Antibody Fv designs against a Psychromonas DUF484 family protein

The target is a DUF484 family protein from Psychromonas, and the sequence used may be a single domain of it. The binding site lies mainly on a set of strands and their adjoining loops, where hydrophobic side chains sit beside an acidic patch.

Target sequence: MKQNIETLLTLVAEANDGFTQTHLNLSTVVGLLEKNLQGSNAVTVDNLQKEKRLMFIILNAHPDMVGIGVGKTGTDDFDFIAQYPLLALSAKLILTLMTEHLLN

Starting Fv: VH: EVKLVESGPELKKPGETVKISCKASGFTYTNAPMNWVKQAPGKGLKWMGWILVDYGVTTYADDFKGRFAFSLETSASTAYLQINNLKNEDTATYFCARNEKGSPAMAYWGQGTTLTVSS VL: DIVMTQAPATLSVTPGDRVSLSCRASQSVLRNVYWYQQKSHESPRLLLKYASTLESGIPSRFSGSGSGSDFTLTINSVEPEDVGMYYCQNYFLIISTFGGGTKLEIK

In silico complex, binder last:
């Protein structure tokens, strides 16, 4: 259970390293939100300049699935946009999601 | 042109099995669920669950755990709904519906398959 | 287990009326509510996403509001072609639930 959220955090941090190497003028922050809505944990990455947040959400009841949310930095509101099995996520896929959702 | 085409009407007896197909064409993406939705005659829409097209992973609503199975034939771009041990209460129209890219909104719907289960 | 409750069950109106259809969630779903129209003998059609975002191709007389647990679909000036069923739907992470529907009919 905690291994799944730690695995996700590692992947997001790796993707963020690639993101910041490509976008030198942006400030991004990776974070962990524990005890989120409906018994979930989330890894977040925020683009501070754009005030945009990408969220990777694991329900405790469904620990092998990751929901993807987008929202505004500093708020709890987010829109669900996709879901993936955790085993299907990679730093490369997460970097693609960051590029699609955090630059605009 | 994006399109979901379901198989034709089915007439069955209790205890039999049915397999309804939903063929997808024109989609430029594969990373969205295929949903199945039941509508009994004169009733509302009831979400049955989904299958992730890229991974074959399924989720079923509580009322549809057991006799119902979702599957894929990826080479034919076709999703299937199988209902085993049919009951009279399975009489309904069954829709497949696909999310739009990047959203859980069910933007694309099949025309519906009417299933009648009667003695 | 989220329950979506729609009211009223049936709404009889005159063309040109401004009408509002209610959808209430049993717990907060943020803005994760989607609205569909189903005309007689047709498949459902997506109207609104994320409570208030109008789907492409949907007339601007349709609008949505709400956040949390109370949501409203508004038709600013009803036209005869709007007759049919209206469903709200919640998607929360991996689970989806439809409301019971509101029938819109012309007097």
């Amino acid at each position: 259970m905690k291994q799944n959220i730690e695995t996700l955090l590692t992947l997001v941090a790796e993707a963020n390293d690639g993101f910041t190497q490509t976008h030198l003028n942006l400030s991004t922050v990776v974070g962990l939100l524990e005890k989120n809505l409906q018994g979930s944990n989330a890894v977040t990455v925020d683009n501070l300049q754009k005030e945009k947040r990408l969220m990777f959400i694991i329900l405790n009841a469904h620990p092998d699935m990751v929901g993807i949310g987008v929202g505004k930095t500093g708020t709890d509101d987010f829109d669900f946009i996709a879901q993936y099995p955790l085993l299907a996520l990679s730093a490369k896929l997460i970097l693609t999601l960051m590029t699609e959702h955090l630059l605009n | 042109e994006v399109k979901l085409v379901e198989s034709g009407p089915e007439l069955k007896k209790p205890g039999e099995t049915v397999k309804i197909s939903c063929k997808a064409s024109g989609f430029t993406y594969t990373n969205a669920p295929m949903n199945w939705v039941k509508q009994a005659p004169g009733k509302g829409l009831k979400w049955m669950g989904w299958i992730l097209v890229d991974y074959g992973v399924t989720t079923y609503a509580d009322d549809f755990k057991g006799r119902f199975a979702f599957s894929l034939e990826t080479s034919a771009s076709t999703a299937y709904l199988q209902i085993n041990n049919l009951k009279n209460e399975d009489t309904a129209t069954y829709f497949c519906a696909r999310n739009e890219k990047g959203s859980p909104a069910m933007a694309y719907w099949g025309q519906g398959t009417t299933l009648t289960v009667s003695s | 287990d989220i329950v979506m409750t729609q009211a009223p069950a049936t709404l009889s109106v005159t063309p040109g009326d401004r009408v509002s259809l209610s959808c209430r969630a049993s717990q907060s779903v943020l803005r994760n509510v989607y609205w569909y129209q189903q005309k007689s003998h047709e498949s459902p059609r997506l109207l609104l996403k994320y409570a208030s975002t109008l789907e492409s191709g949907i007339p601007s007389r349709f609008s949505g509001s709400g956040s949390g647990s109370d949501f409203t679909l508004t038709i600013n000036s009803v036209e005869p072609e709007d007759v049919g069923m209206y469903y709200c739907q919640n998607y929360f992470l991996i689970i989806s639930t439809f409301g019971g529907g509101t029938k819109l009919e012309i007097k």

Structures and changes in binding are all predicted here, and none has been measured. Numbering runs sequentially along each chain and follows no antibody scheme. Binder residues are labelled heavy-chain or light-chain.

At the start, the light chain covers target Leu37, Gln38, Ile57, Leu59, His62 and Phe78 to Phe80. The heavy chain meets target Met65, Phe80, Ile81, Gln83 to Pro85 and Ala88. Each design is made from the incumbent, the best design so far, and compared with it.

1. Light-chain Tyr50→His replaces a CDR-L2 residue that packs against target Asp79 and hydrogen-bonds to the Phe80 backbone. Predicted binding goes up, and this design becomes the incumbent. The histidine hydrogen-bonds to target Asp77, Asp79 and the Phe78 backbone, although light-chain Arg31 loses its salt bridge to Asp79. A compact polar ring probably suits this acidic patch better.

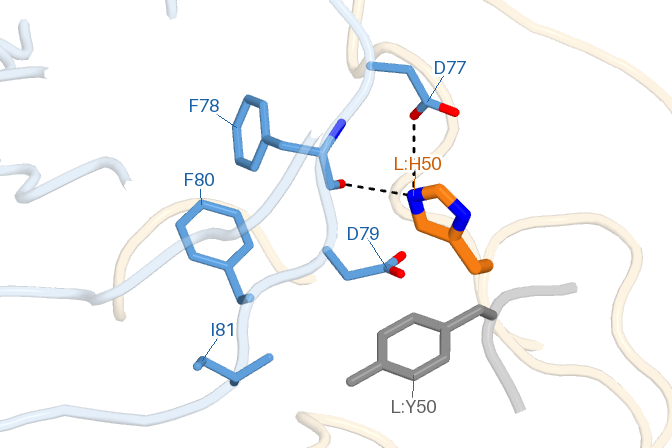
Light-chain Tyr50→His beside target Asp77 to Ile81, with the old side chain gray, the new one orange and target residues blue. The close-ups each come from a single predicted structure, whose polar contacts are dashed; the description keeps to bonds found in a majority of the models.

2. Heavy-chain Gly102→Ala is paired with light-chain Phe92→Glu. The CDR-H3 glycine only grazes target Phe80 and Ile81, while the CDR-L3 phenylalanine lies against Leu37, Gln38, Phe78 and Phe80. Computed affinity decreases, and the incumbent stays. The alanine gains packing and a backbone hydrogen bond with target Ile81, but the glutamate keeps only Gln38. Trading a ring for a charge in a hydrophobic patch is the likely cost, though the pairing leaves that uncertain.

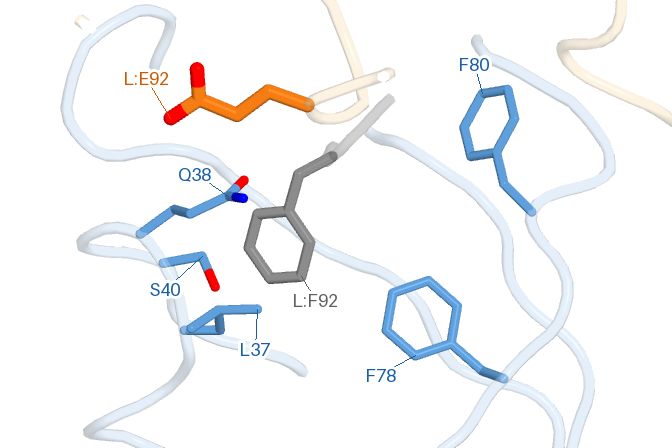
Light-chain Phe92→Glu with target Leu37, Gln38, Phe78 and Phe80.

3. Light-chain Tyr91→Leu changes a CDR-L3 ring that rests on target Phe80. With leucine installed, the Fv is expected to be an inferior binder, so tyrosine stays. Leucine still reaches target Phe80, but neighbouring light-chain Phe92 no longer does. Despite new contacts elsewhere with target Ile81 and Gln83, the result suggests that Phe80 is better enclosed by aromatic rings.

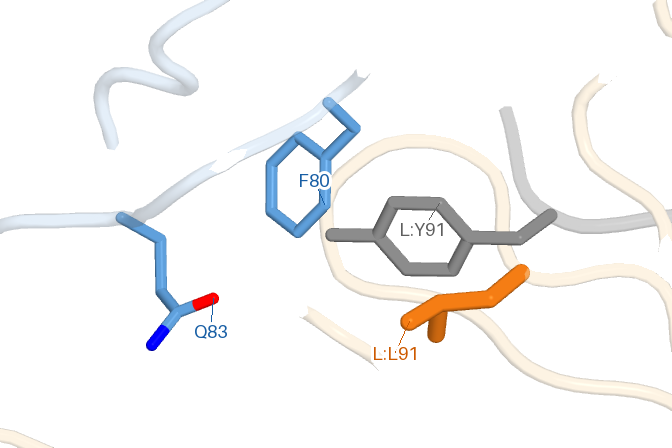
Light-chain Tyr91→Leu with target Phe80 and Gln83.

4. Heavy-chain Leu52→Ile comes with light-chain Arg31→Lys. The CDR-H2 leucine contacts target Met65, Gln83 and Pro85, and the CDR-L1 arginine forms a salt bridge with Asp77. Predicted binding falls sharply, and both replacements are dropped. The complex cannot be modelled with confidence, so there are no contacts to explain the loss. Each replacement preserves the side chain's chemical class, and neither can be blamed individually.

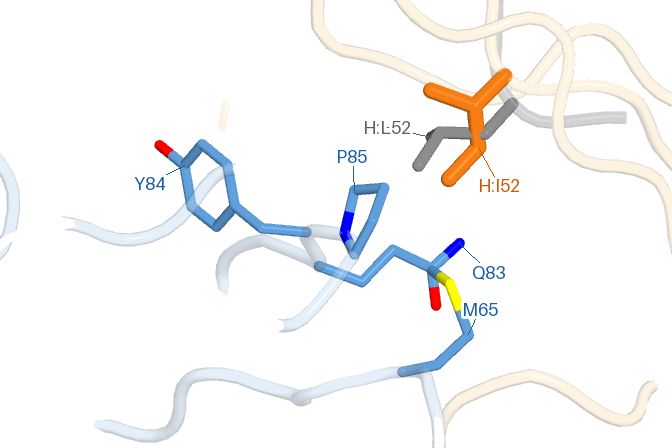
Heavy-chain Leu52→Ile with target Met65, Gln83, Tyr84 and Pro85.

5. Light-chain Phe92→Trp enlarges the ring that sits against target Leu37, Gln38, Phe78 and Phe80. Computed affinity roughly matches that of the incumbent, which is retained. Tryptophan touches the same residues, and light-chain Ser28 adds a backbone hydrogen bond to target Gln38. The patch seems to accommodate a larger aromatic without rewarding it.

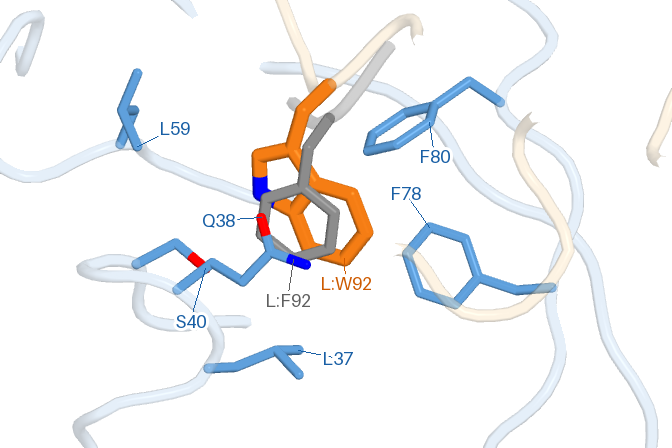
Light-chain Phe92→Trp with target Leu37, Gln38, Phe78 and Phe80.

6. Light-chain Leu93→Val and Ile94→Val shorten adjacent CDR-L3 side chains. The leucine contacts target Leu59 and Phe80, and the isoleucine contacts His62 and Met65. The result is predicted to be a superior binder and becomes the incumbent. Both valines keep those partners. Light-chain Val93 adds target Gly67 and a backbone hydrogen bond to Gln83, while light-chain Val94 adds Leu59. Heavy-chain Ser103 also bonds to the target Ile81 backbone, although light-chain His50 loses its bond to Asp77. Shorter side chains may let the loop settle closer to the strands, but the credit belongs to the pair.

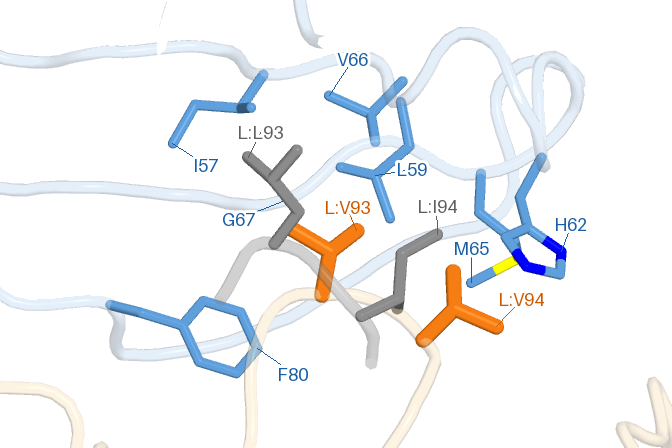
Light-chain Leu93→Val and Ile94→Val with target Leu59, His62, Met65, Gly67 and Phe80.

7. Heavy-chain Tyr55→Thr replaces the CDR-H2 ring that spans target Tyr84, Pro85 and Ala88. Modelled binding goes down, and tyrosine is kept. Threonine makes only glancing contact with target Pro85. Heavy-chain Val57 now packs on that proline, but apparently cannot make up for the broad surface of the ring.

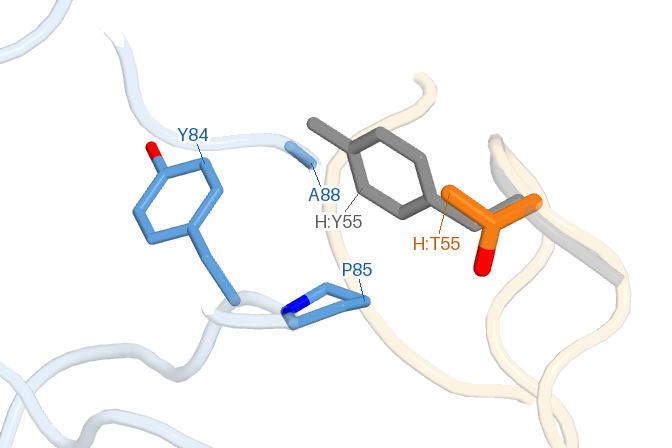
Heavy-chain Tyr55→Thr with target Tyr84, Pro85 and Ala88.

8. Heavy-chain Ser103→Leu alters a CDR-H3 residue whose backbone hydrogen-bonds to that of target Ile81. Predicted affinity decreases greatly, and the incumbent stands. The leucine loses this bond and scarcely reaches target Ile81, and light-chain Val93 loses its bond to Gln83. A bulky side chain probably keeps the loop from lying against the target strand.

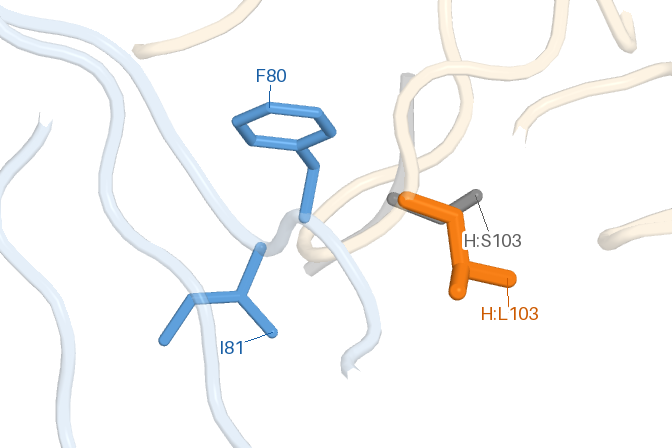
Heavy-chain Ser103→Leu with target Phe80 and Ile81.

9. Light-chain Arg31→Ile changes a residue that, in the incumbent, forms salt bridges with target Asp77 and Asp79. This Fv is expected to be an inferior binder, so arginine stays. Isoleucine merely brushes target Phe78 and Asp79, and light-chain Asn32 loses its hydrogen bond to the Phe80 backbone. The acidic patch likely favors the reach and positive charge of arginine.

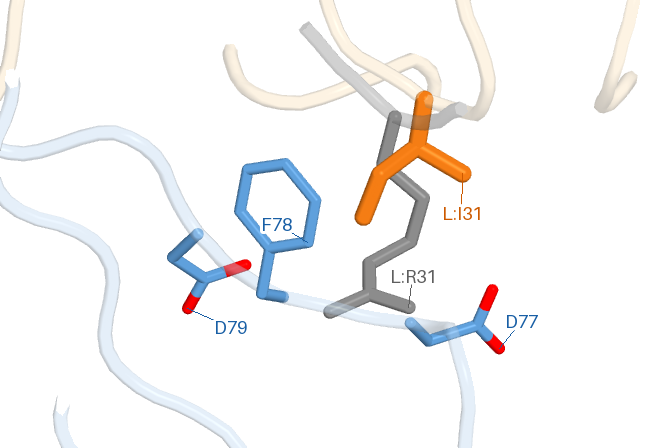
Light-chain Arg31→Ile with target Asp77, Phe78 and Asp79.

10. Heavy-chain Ser103→Gly removes the side chain from the residue bonded to the target Ile81 backbone. Computed binding goes down, and serine is retained. The backbone bond survives, so it cannot be the whole contribution of this position. Heavy-chain Pro33 loses target Gln83 and light-chain Phe92 loses Leu37, while other contacts form. Glycine may leave the loop too flexible, but the contacts give no clear explanation.

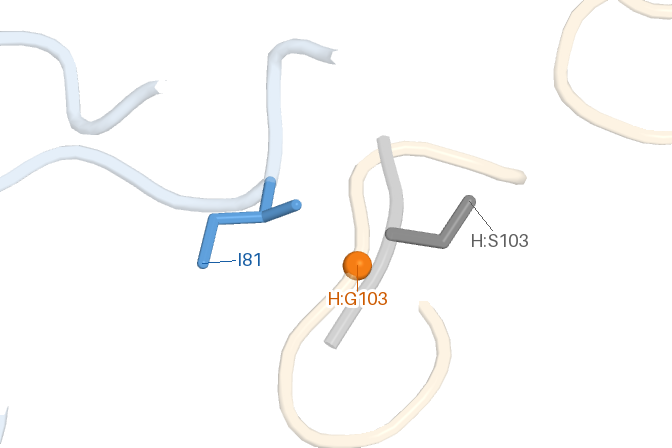
Heavy-chain Ser103→Gly with target Ile81.

11. Light-chain Val29→Ile lengthens a CDR-L1 residue that makes only marginal contact with target Leu37 and Gln38. Predicted affinity is about level with the incumbent, and the replacement is not carried forward. Isoleucine is just as peripheral, so its extra carbon seems to find nothing to pack against.

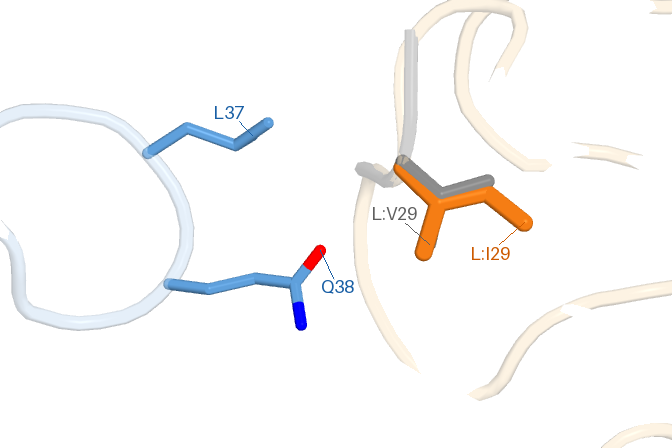
Light-chain Val29→Ile with target Leu37 and Gln38.

12. Heavy-chain Ser103→Ala is combined with light-chain Val93→Ile. The serine bonds to the target Ile81 backbone, while the valine contacts Leu59, Gly67 and Phe80 and makes a backbone hydrogen bond to Gln83. The Fv is modelled as a roughly equivalent binder, and the incumbent stays. Both hydrogen bonds disappear, but the isoleucine adds target Ile57 and heavy-chain Asn31 bonds to the Gln83 backbone. Gains may offset losses, or both replacements may simply be tolerated.

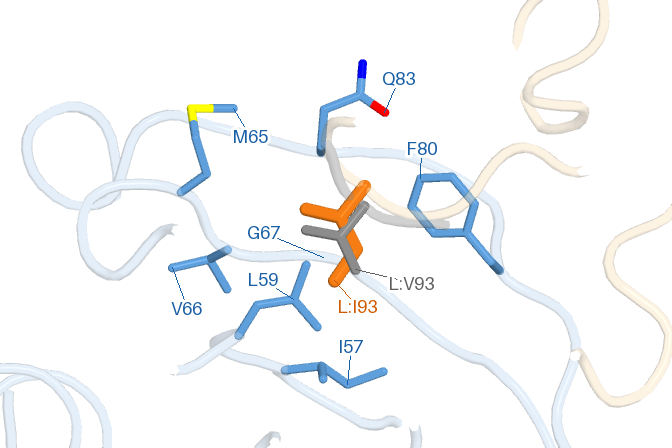
Light-chain Val93→Ile with target Ile57, Leu59, Gly67, Phe80 and Gln83.

13. Light-chain Phe92→Leu replaces a ring that now reaches target Ile57 and Leu59 as well as Leu37, Gln38, Phe78 and Phe80. Predicted binding goes down, so phenylalanine remains. Leucine loses target Ile57 and Leu59 and keeps the rest. Since tryptophan is tolerated here, the patch appears to need a broad aromatic surface as well as hydrophobicity.

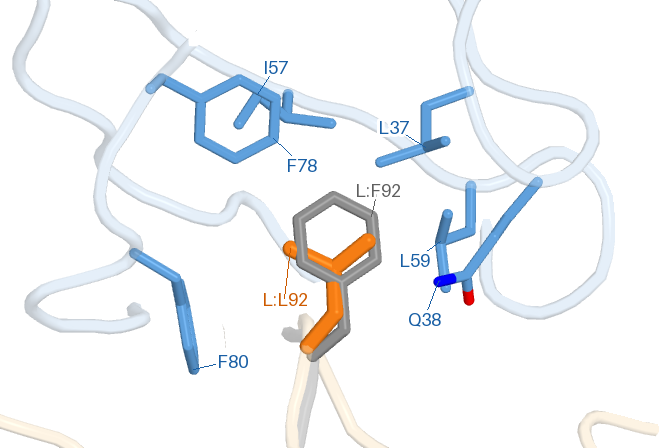
Light-chain Phe92→Leu with target Leu37, Gln38, Ile57, Leu59, Phe78 and Phe80.

14. Heavy-chain Pro33→Gln changes a CDR-H1 residue that rests against target Gln83. Computed affinity increases, and this design becomes the incumbent. Glutamine keeps that contact, and the gains appear elsewhere in the heavy chain: Trp50 meets target Gln83, Val57 meets target Pro85, and Lys101 forms a salt bridge with target Glu100. Light-chain Arg31 loses target Asp77, and light-chain Phe92 loses Ile57 and Leu59. The benefit is probably indirect, perhaps because the heavy-chain loops seat differently without the rigid proline.

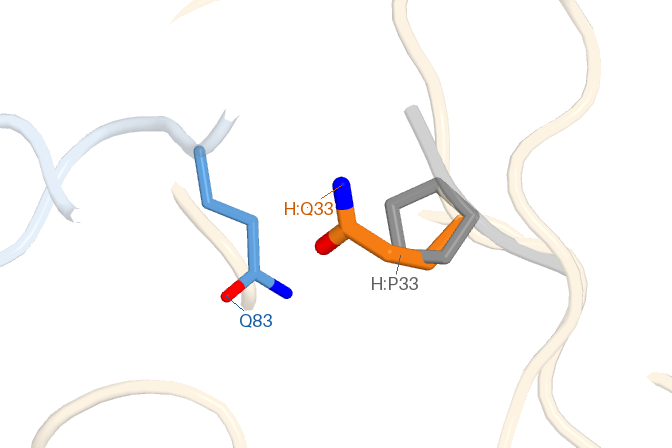
Heavy-chain Pro33→Gln with target Gln83.

15. Light-chain Asn32→Trp accompanies light-chain Phe92→Thr. The CDR-L1 asparagine hydrogen-bonds to the backbones of target Phe78 and Phe80, and the phenylalanine contacts Leu37, Gln38 and Phe78. The result is expected to be an inferior binder, and neither replacement is kept. Tryptophan packs on both target phenylalanines but bonds only to Phe78, while threonine retains only Gln38. The heavy chain also loses its Lys101 salt bridge and Ser103 backbone bond. The decline fits the other non-aromatic replacements of light-chain Phe92, although the tryptophan's share is unknown.

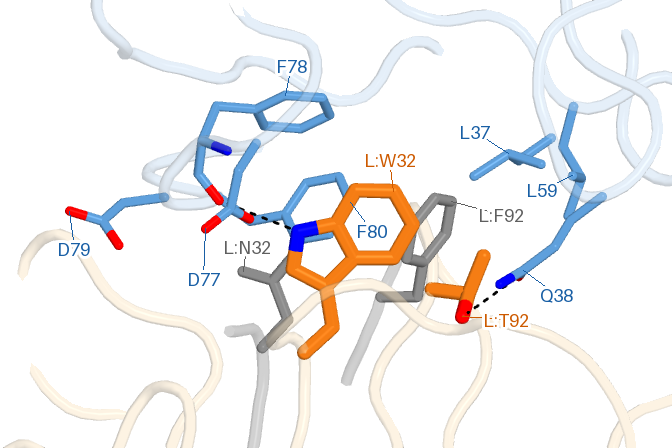
Light-chain Asn32→Trp and Phe92→Thr with target Leu37, Gln38, Phe78, Asp79 and Phe80.

The best design overall is design 14, which carries light-chain Tyr50→His, Leu93→Val and Ile94→Val together with heavy-chain Pro33→Gln. It is predicted to bind far better than the starting Fv, and its interface is modelled with confidence.

Final Fv: VH: EVKLVESGPELKKPGETVKISCKASGFTYTNAQMNWVKQAPGKGLKWMGWILVDYGVTTYADDFKGRFAFSLETSASTAYLQINNLKNEDTATYFCARNEKGSPAMAYWGQGTTLTVSS VL: DIVMTQAPATLSVTPGDRVSLSCRASQSVLRNVYWYQQKSHESPRLLLKHASTLESGIPSRFSGSGSGSDFTLTINSVEPEDVGMYYCQNYFVVISTFGGGTKLEIK

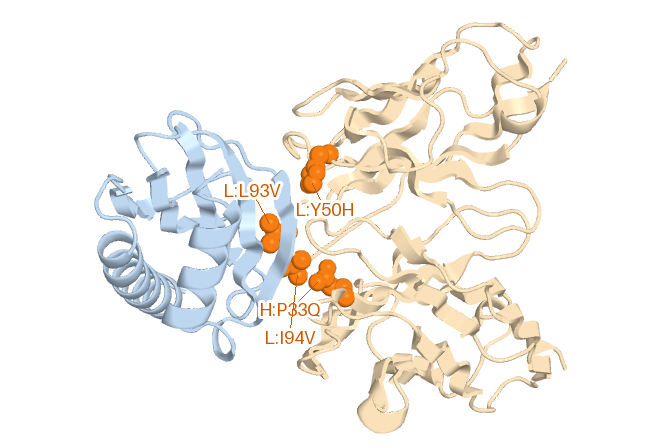
The final complex, with the target pale blue, the binder pale orange and side chains that differ from the start as orange spheres.

The predictions favor aromatic cover for the target's hydrophobic patches: light-chain Tyr91 on Phe80, phenylalanine or tryptophan at light-chain 92 against Leu37 and Phe78, and heavy-chain Tyr55 across Tyr84, Pro85 and Ala88. Near target Leu59 and Met65, they favor compact branched side chains, with valines at light-chain 93 and 94 tested as a pair.

Around target Asp77 and Asp79, the preference is for light-chain Arg31 and His50, although their exact partners vary between models. Beside the target Ile81 backbone, heavy-chain 103 does best with a small side chain, either serine or possibly alanine. Next to target Gln83, glutamine is favored over proline at heavy-chain 33.

The predictions argue against swapping the contact rings for non-aromatic residues, putting a hydrophobic residue in place of light-chain Arg31, and using leucine or glycine at heavy-chain 103. They also disfavor combining heavy-chain Leu52→Ile with light-chain Arg31→Lys, however conservative that pair looks.